# Fitting an antibody Fv to an acyl carrier protein

A phenylalanine stands on a helix of this acyl carrier protein from Betaproteobacteria, with aliphatic side chains to one side and acidic ones to the other. The surface around it was the site for a designed antibody Fv.

Target sequence: MDILTVIRDFLHDRLEIDPATIQPETTLAELQIDSLMLVELIFECEDKFHVTFERDTPAPKNIGELVVIVEEFIAESKKTEQT

Starting design: VH: EVQLVESGGGLVQPDGSLRLSCAVSGYSISGSRRWNWIRQAPGKGLEWVASVLSKSNIKYNPSVKGRITISRDDSKNTFYLQMNSLRAEDTAVYYCARDMEFPPGGAFDVWGQGTLVTVSS VL: DIQLTQSPSSLSASVGDRVTITCRASQSLLMYDVLLLNWYQQKPGKAPKLLIYAASYLQSGVPSRFSGSGSGTDFTLTISSLQPEDFATYYCQQGYTPPYTFGQGTKVEIK

Folding the sequences together gives this model.
Amino acid sequence: MDILTVIRDFLHDRLEIDPATIQPETTLAELQIDSLMLVELIFECEDKFHVTFERDTPAPKNIGELVVIVEEFIAESKKTEQT
Amino acid sequence: EVQLVESGGGLVQPDGSLRLSCAVSGYSISGSRRWNWIRQAPGKGLEWVASVLSKSNIKYNPSVKGRITISRDDSKNTFYLQMNSLRAEDTAVYYCARDMEFPPGGAFDVWGQGTLVTVSS
Amino acid sequence: DIQLTQSPSSLSASVGDRVTITCRASQSLLMYDVLLLNWYQQKPGKAPKLLIYAASYLQSGVPSRFSGSGSGTDFTLTISSLQPEDFATYYCQQGYTPPYTFGQGTKVEIK
Repeated sequence: MDILTVIRDFLHDRLEIDPATIQPETTLAELQIDSLMLVELIFECEDKFHVTFERDTPAPKNIGELVVIVEEFIAESKKTEQT
Repeated sequence: EVQLVESGGGLVQPDGSLRLSCAVSGYSISGSRRWNWIRQAPGKGLEWVASVLSKSNIKYNPSVKGRITISRDDSKNTFYLQMNSLRAEDTAVYYCARDMEFPPGGAFDVWGQGTLVTVSS
Repeated sequence: DIQLTQSPSSLSASVGDRVTITCRASQSLLMYDVLLLNWYQQKPGKAPKLLIYAASYLQSGVPSRFSGSGSGTDFTLTISSLQPEDFATYYCQQGYTPPYTFGQGTKVEIK
């Protein structure tokens, strides 16, 4: 499943934002995403991609940064699975 | 109205096995929610045991890993806790609970009534 | 694992009293600006009932005399005017990271 698609679907479902307007450069501030919604989005990504984020991970400023963070934790999860 | 009802508790011998069921009504368990088991030993506090979102997204308390398996059957709108190699410390009331939708993960907004598991000597 | 320590372990109070229960976490429960600490009420023979989530948000249907506050590791549940139905055991619980853990509980008894 594509990471950007999961984020777009979540934002569409929760905030009724047109997925087509959500690009990597789109900021969380532009979308008016508060801290509680950001935590929900992070947990949604954890569930969809079967990863656990480091809880002290810096807040992403835009959608592209969030995608990079998710990619990094997916890669870490794959290292843990390889023994 | 969402309701969770546990069943399958009872008296069991050490090293025995038991399967608990949590029947869910008023909500489909196939939705995007985590389903949990939490236990409470007599006169003691609460301990989170396990959660399931999907067959590939299951989390266990390390204290029970290897002996306890959580699973779900969407066709019966029911999830389960299989307990093997039971020990005296597994004696508790077992609650099933649903994760709160917002924020997801870690808060439990709907609980069942509990079912008692007693592991005798 | 994150340890949660509640104080006091028990207390006696009268109807109308202001009651304060504290919970201390062994590490910060702050994720961004959100404090992932929850409070439950449990009466004998009953399942716990969620009161407060994310440290300070009141769950739907919970009376406004209940409130929560906190910072990274230190949290407080307050009952502004204790009612007869509030005599119960109260638990804090962290939703920050698995395994999710609970405080040992605080029993609120009639004086």

All structures and outcomes below were computed, and none was confirmed by experiment. Binder residues carry H: (heavy chain) or L: (light chain) and are numbered sequentially along each chain; target residues have no prefix.

In the starting model, CDR-L1 covered the hydrophobic stretch from L36 to F43, CDR-H3 lay along L36, E40 and F43, and CDR-H1 and CDR-H2 met D47. Each mutant was built on, and compared with, the best design so far, called the incumbent.

## 1. H:F102→E

H:F102→E made little difference to the prediction, and the starting design remained the incumbent. The CDR-H3 phenylalanine had rested against L36, M37 and E40, whereas glutamate kept only E40, a neighbor of like charge. The ring was apparently dispensable.

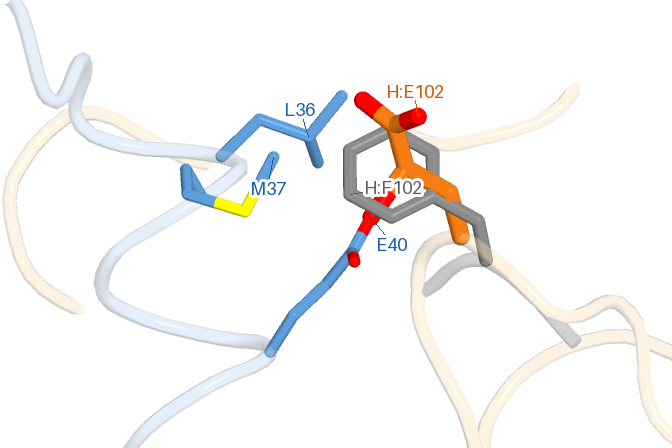
H:F102→E near L36, M37 and E40, with the old side chain gray, the new one orange and target residues blue. These views use one predicted model apiece and draw its polar contacts as dashes; some don't hold up in repeat predictions, and the text doesn't count them.

## 2. H:R34→Q

The calculation had no real preference for H:R34→Q, which was set aside. This CDR-H1 change reduced a salt bridge with D47 to a glancing contact. Another bridge appeared between H:E101 and R14, perhaps compensating.

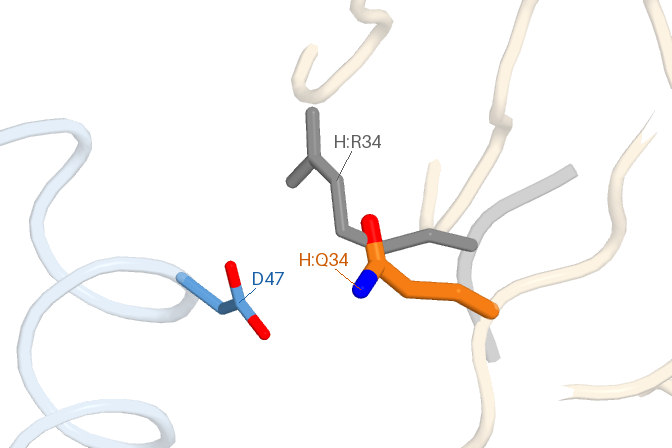
H:R34→Q beside D47.

## 3. H:G106→R

H:G106→R outperformed the incumbent in silico and replaced it. The CDR-H3 glycine had made no lasting contact, but arginine lay against F43 and formed a salt bridge with E46. Its long stem and charged tip probably suited this boundary between aromatic and acidic surface. Elsewhere, H:K59 paired with D47 and L:Y32 reached T57 and P60, while a few other contacts lapsed.

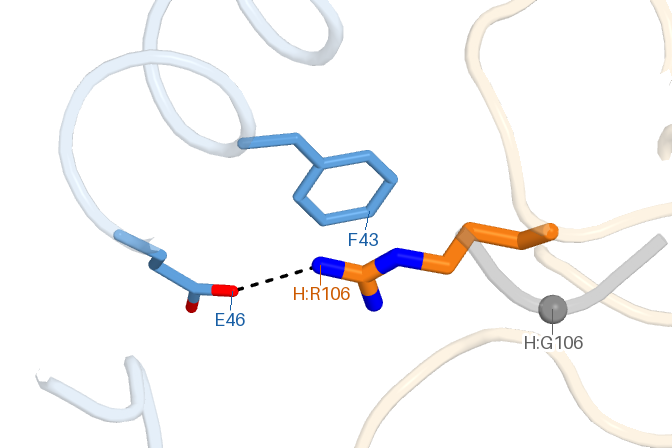
H:G106→R with F43 and E46.

## 4. H:F102→E

On the new incumbent, H:F102→E was again neutral by the model and was not kept. Here the phenylalanine only grazed R14 and E40. Glutamate gained a salt bridge with R14, but its closeness to E40 and the loss of the H:K59 bridge to D47 may have cancelled the benefit.

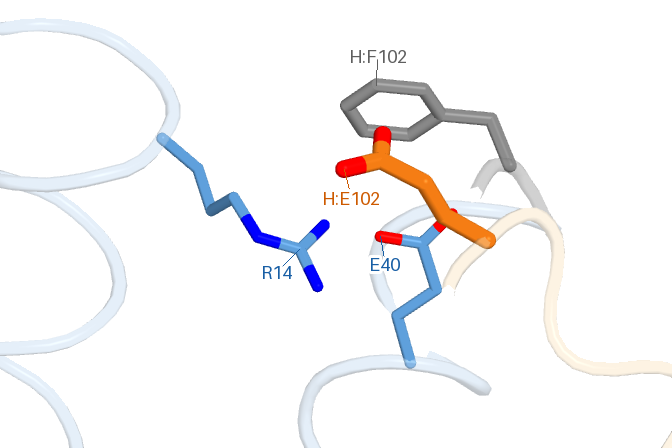
H:F102→E with R14 and E40.

## 5. H:K59→R/L:M31→V

The calculation disfavored H:K59→R/L:M31→V, so the incumbent stayed. In CDR-H2, arginine gave up the lysine's bridge to D47 and merely brushed V51 and T52. In CDR-L1, methionine had spanned V39, I42 and F43; the shorter valine kept V39 and touched R55 but missed the other two. L:Y32 also lost T57 and P60. Either change could have been responsible.

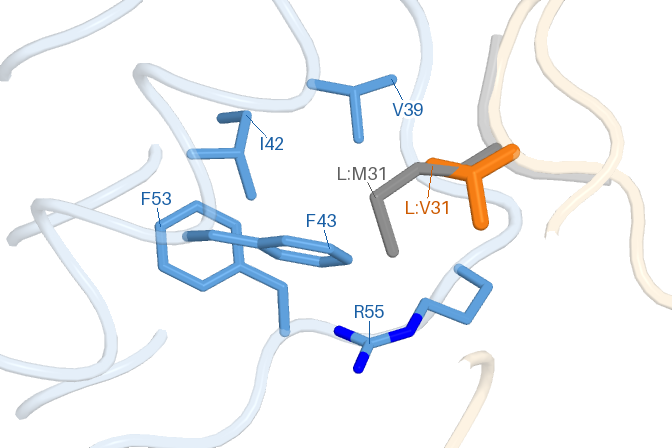
L:M31→V among V39, I42, F43, F53 and R55.

## 6. H:R34→W/H:P104→K

H:R34→W/H:P104→K was more likely to bind, by the model, and became the incumbent. Tryptophan replaced the salt bridge to D47 with a hydrogen bond and close packing. In CDR-H3, proline had leaned on V39, E40 and F43. Lysine retained the last two, hydrogen-bonded to E40 through its backbone and formed salt bridges with E44 and D47.

A positive charge plausibly suited this acidic cluster despite the nearby R14, which now paired with H:E101. Neither change was tested alone, so the credit could not be divided.

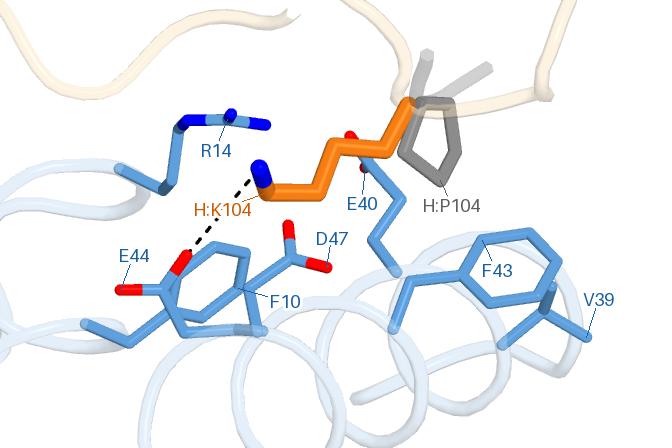
H:P104→K with F10, R14, V39, E40, F43, E44 and D47.

## 7. L:D33→Y

L:D33→Y was expected to hurt and was discarded. The CDR-L1 aspartate had accepted a hydrogen bond from S35; tyrosine still touched the serine but made no such bond. A small polar group seemed a better partner here than a bulky ring.

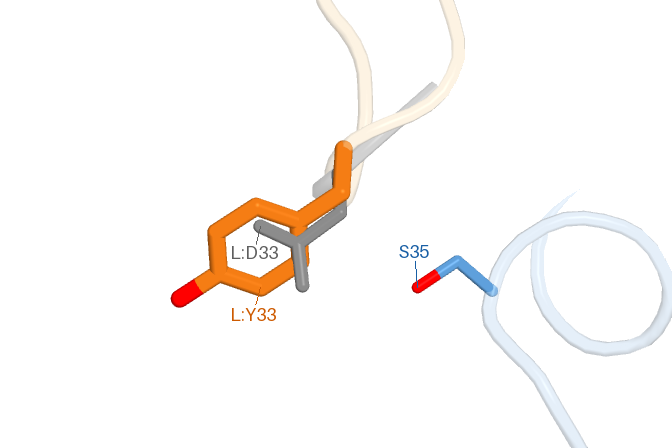
L:D33→Y beside S35.

## 8. L:M31→D

With L:M31→D, the design was far less likely to bind, by the model, and the incumbent stood. Methionine had nestled among V39, I42, F43 and R55. The mutant could not be placed reliably on the target, so its contacts were unknown. The likely cause was the cost of stripping water from a carboxylate to bury it against hydrophobic side chains.

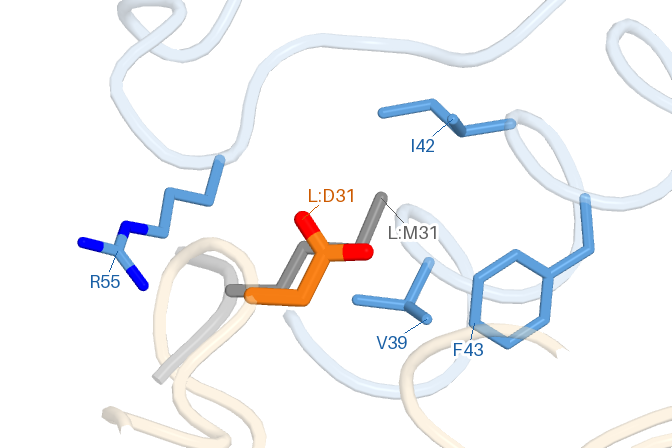
L:M31→D with V39, I42, F43 and R55.

## 9. H:R106→G/L:M31→F

H:R106→G/L:M31→F underperformed badly in silico and was dropped. Glycine surrendered the arginine's contact with F43 and its salt bridges to E46 and, by this stage, D47. H:E101 also let go of R14. Phenylalanine touched the same residues as methionine had. Together with mutant 3, this pointed to the missing arginine, although a poor fit of the rigid ring could not be excluded.

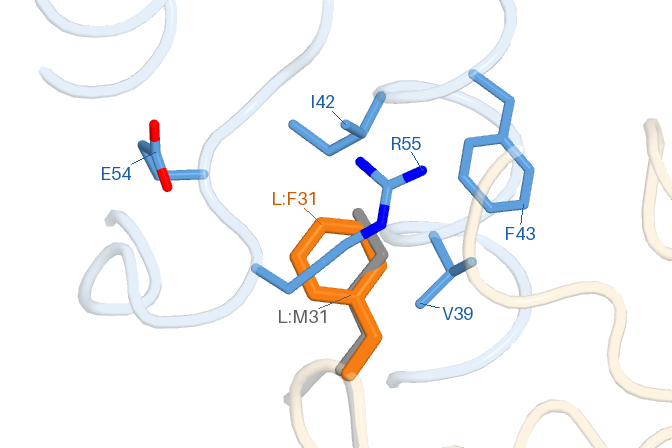
L:M31→F among V39, I42, F43, E54 and R55.

## 10. H:F102→E/H:G105→L

The calculation favored H:F102→E/H:G105→L, which took over as the incumbent. At H:105, glycine had scarcely reached F43, while leucine lay against both L36 and F43, extending CDR-H3's cover of the hydrophobic surface. At H:102, the ring's contact with R14 dwindled to a faint one.

Since H:F102→E had twice been neutral, leucine was the likelier source of the gain. Those tests used earlier backgrounds, however, and leucine was never tried alone.

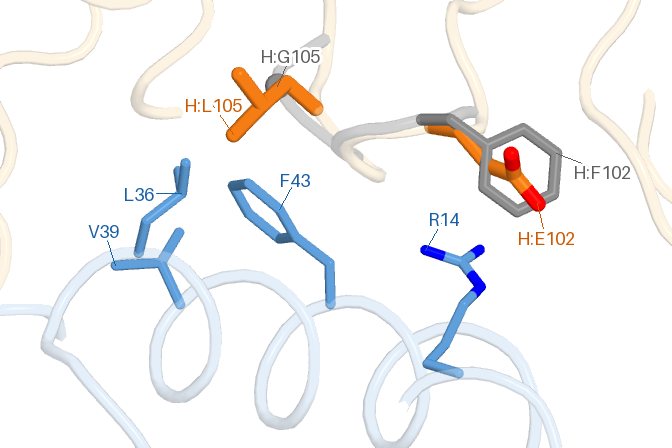
H:F102→E/H:G105→L with R14, L36, V39 and F43.

## 11. L:V34→L

L:V34→L was expected neither to help nor to hurt, and valine was retained. The larger CDR-L1 side chain kept L36 and V39 but lost S35, to which L:D33 added a backbone hydrogen bond. Either aliphatic residue appeared adequate.

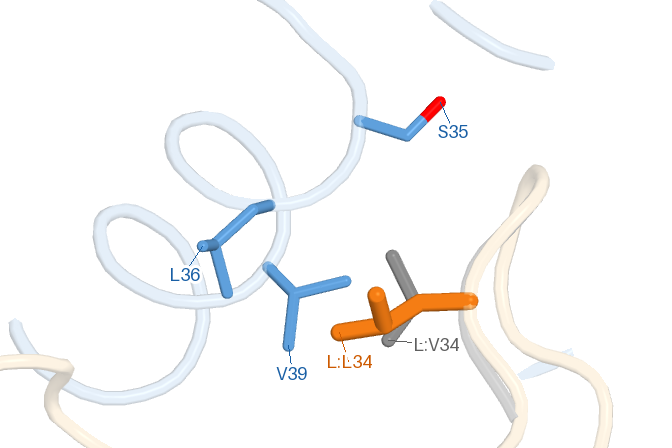
L:V34→L with S35, L36 and V39.

## 12. H:E101→Y

In silico, H:E101→Y ran level with the incumbent and did not displace it. Tyrosine preserved the backbone hydrogen bond to R14 and exchanged the salt bridge for packing. It also removed a negative charge near E44, and H:K104 reached F10. These gains and losses may have balanced.

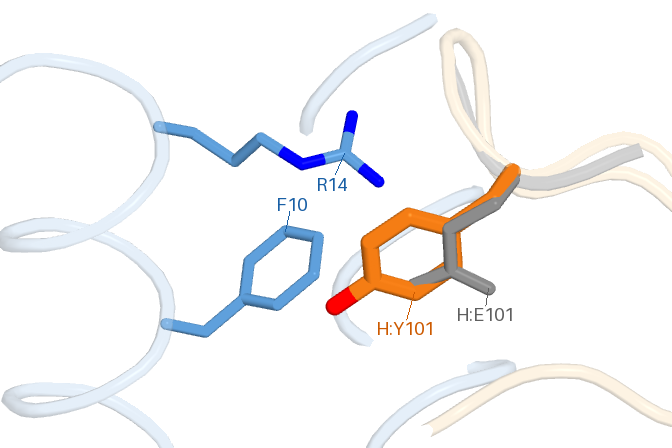
H:E101→Y near F10 and R14.

## 13. H:S56→Q/H:N57→Y

The prediction hardly moved for H:S56→Q/H:N57→Y in CDR-H2, and the pair was not adopted. Glutamine, like serine, only skimmed H50. Asparagine had touched H50 and hydrogen-bonded to the backbone of D47; tyrosine lay against both and bonded to the backbone of V51 instead, seemingly an even trade.

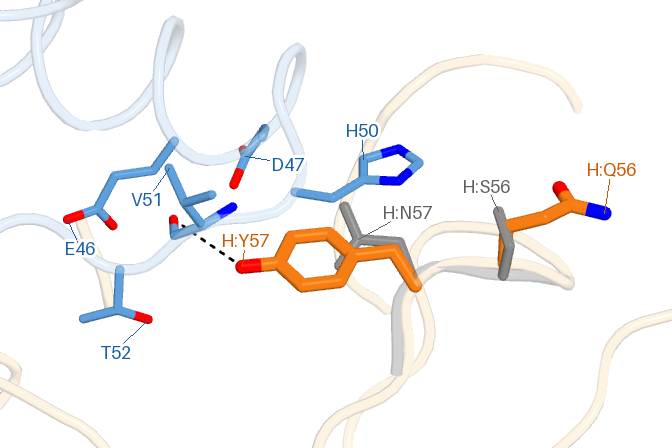
H:S56→Q/H:N57→Y with E46, D47, H50, V51 and T52.

## 14. H:N57→P

H:N57→P was about as likely to bind as the incumbent, by the model, and went no further. Proline stayed against H50 but could not donate a hydrogen bond to the D47 backbone, suggesting that this bond contributed little.

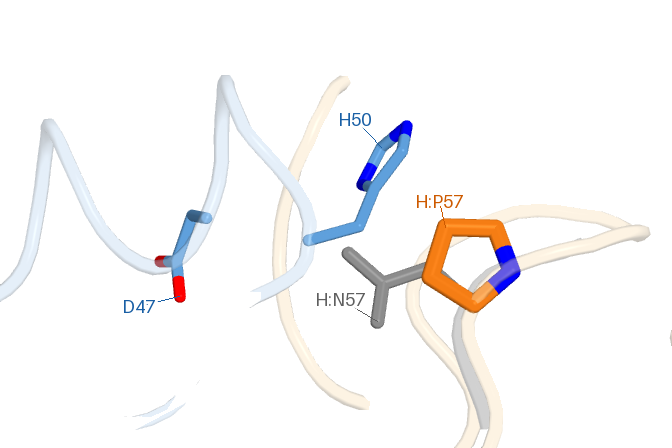
H:N57→P near D47 and H50.

## 15. H:S56→T/H:I58→V

The calculation was indifferent to H:S56→T/H:I58→V, leaving the incumbent in place. H:56 remained at the fringe of H50, and neither residue at H:58 engaged the target. Such conservative changes at the rim had little to act on.

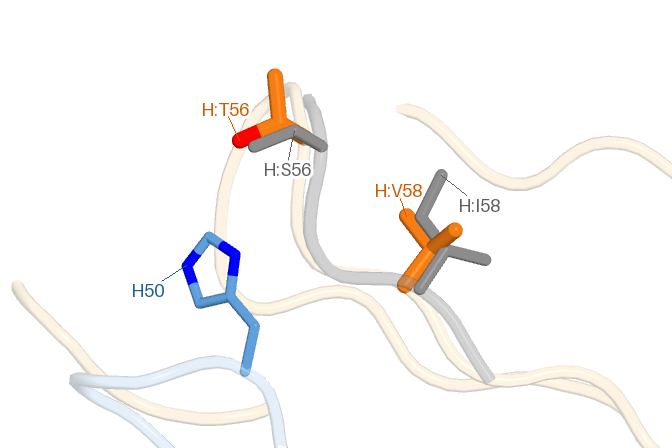
H:S56→T/H:I58→V near H50.

## 16. L:T97→G

No appreciable effect was predicted for L:T97→G, and threonine stayed. This CDR-L3 residue had lightly touched T52 and R55, and glycine still grazed R55. L:L36 lost its contact with V39, apparently at little cost.

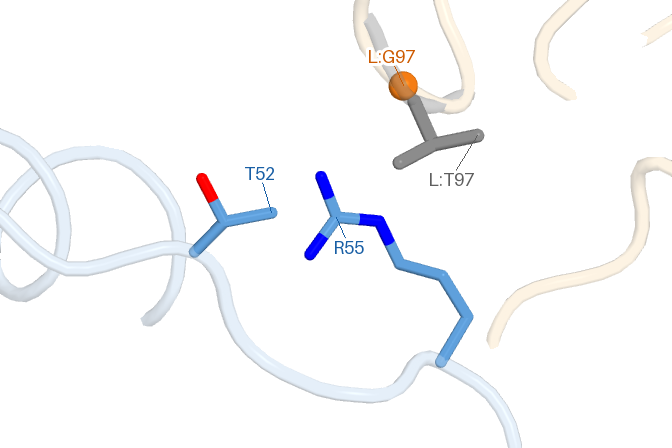
L:T97→G near T52 and R55.

## 17. H:S56→Y/L:Y32→M

H:S56→Y/L:Y32→M matched the incumbent in silico and was not carried forward. H:56 again made only marginal contact with H50. At L:32, methionine kept the tyrosine's partners L38, A59 and P60, added I42, T57 and I69, and made backbone hydrogen bonds to S35 and D56. Meanwhile L:M31 lost I42 and R55, and L:D33 lost its hydrogen bond to S35. One residue's gains may have come at its neighbors' expense.

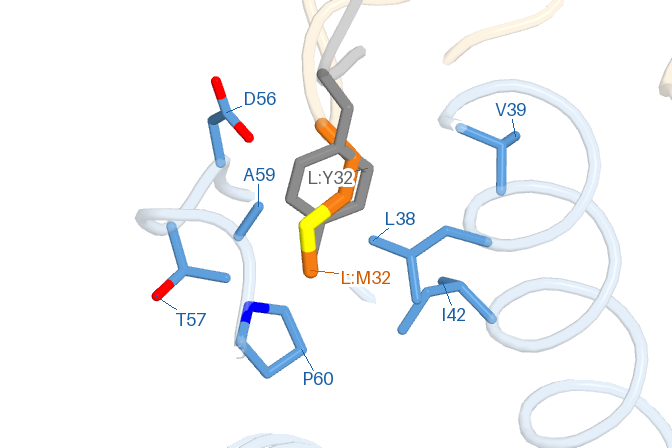
L:Y32→M among L38, V39, I42, D56, T57, A59 and P60.

## The resulting design

The overall best was mutant 10, which carried H:R34→W/H:F102→E/H:P104→K/H:G105→L/H:G106→R. By the model, it was far more likely to bind than the starting design, and its interface was predicted with confidence.

Final design: VH: EVQLVESGGGLVQPDGSLRLSCAVSGYSISGSRWWNWIRQAPGKGLEWVASVLSKSNIKYNPSVKGRITISRDDSKNTFYLQMNSLRAEDTAVYYCARDMEEPKLRAFDVWGQGTLVTVSS VL: DIQLTQSPSSLSASVGDRVTITCRASQSLLMYDVLLLNWYQQKPGKAPKLLIYAASYLQSGVPSRFSGSGSGTDFTLTISSLQPEDFATYYCQQGYTPPYTFGQGTKVEIK

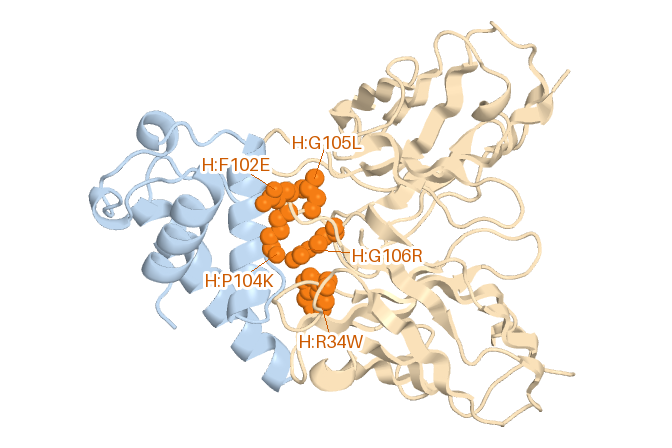
The whole final complex, with the target pale blue, the binder pale orange and side chains that differ from the start as orange spheres.

## What the target wants from a binder

The predictions favored nonpolar cover over L36, V39, I42 and F43, joined to positive charge facing E44, E46 and D47. CDR-H3 supplied both, with a long basic side chain at H:106, the only gain traced to a single change, plus lysine at H:104 and leucine at H:105. Those two, and the tryptophan at H:34 beside D47, were supported only as members of pairs. In CDR-L1, the calculation preferred flexible, hydrophobic methionine at L:31 and a small hydrogen-bond acceptor at L:33, and accepted valine or leucine at L:34.

The changes to avoid, by the model, were a carboxylate at L:31, a bulky ring at L:33 and, probably, removal of the H:106 arginine. H:56 to H:58, H:101, H:102, L:32 and L:97 tolerated the replacements tried, but extra contacts there brought no clear predicted advantage of their own.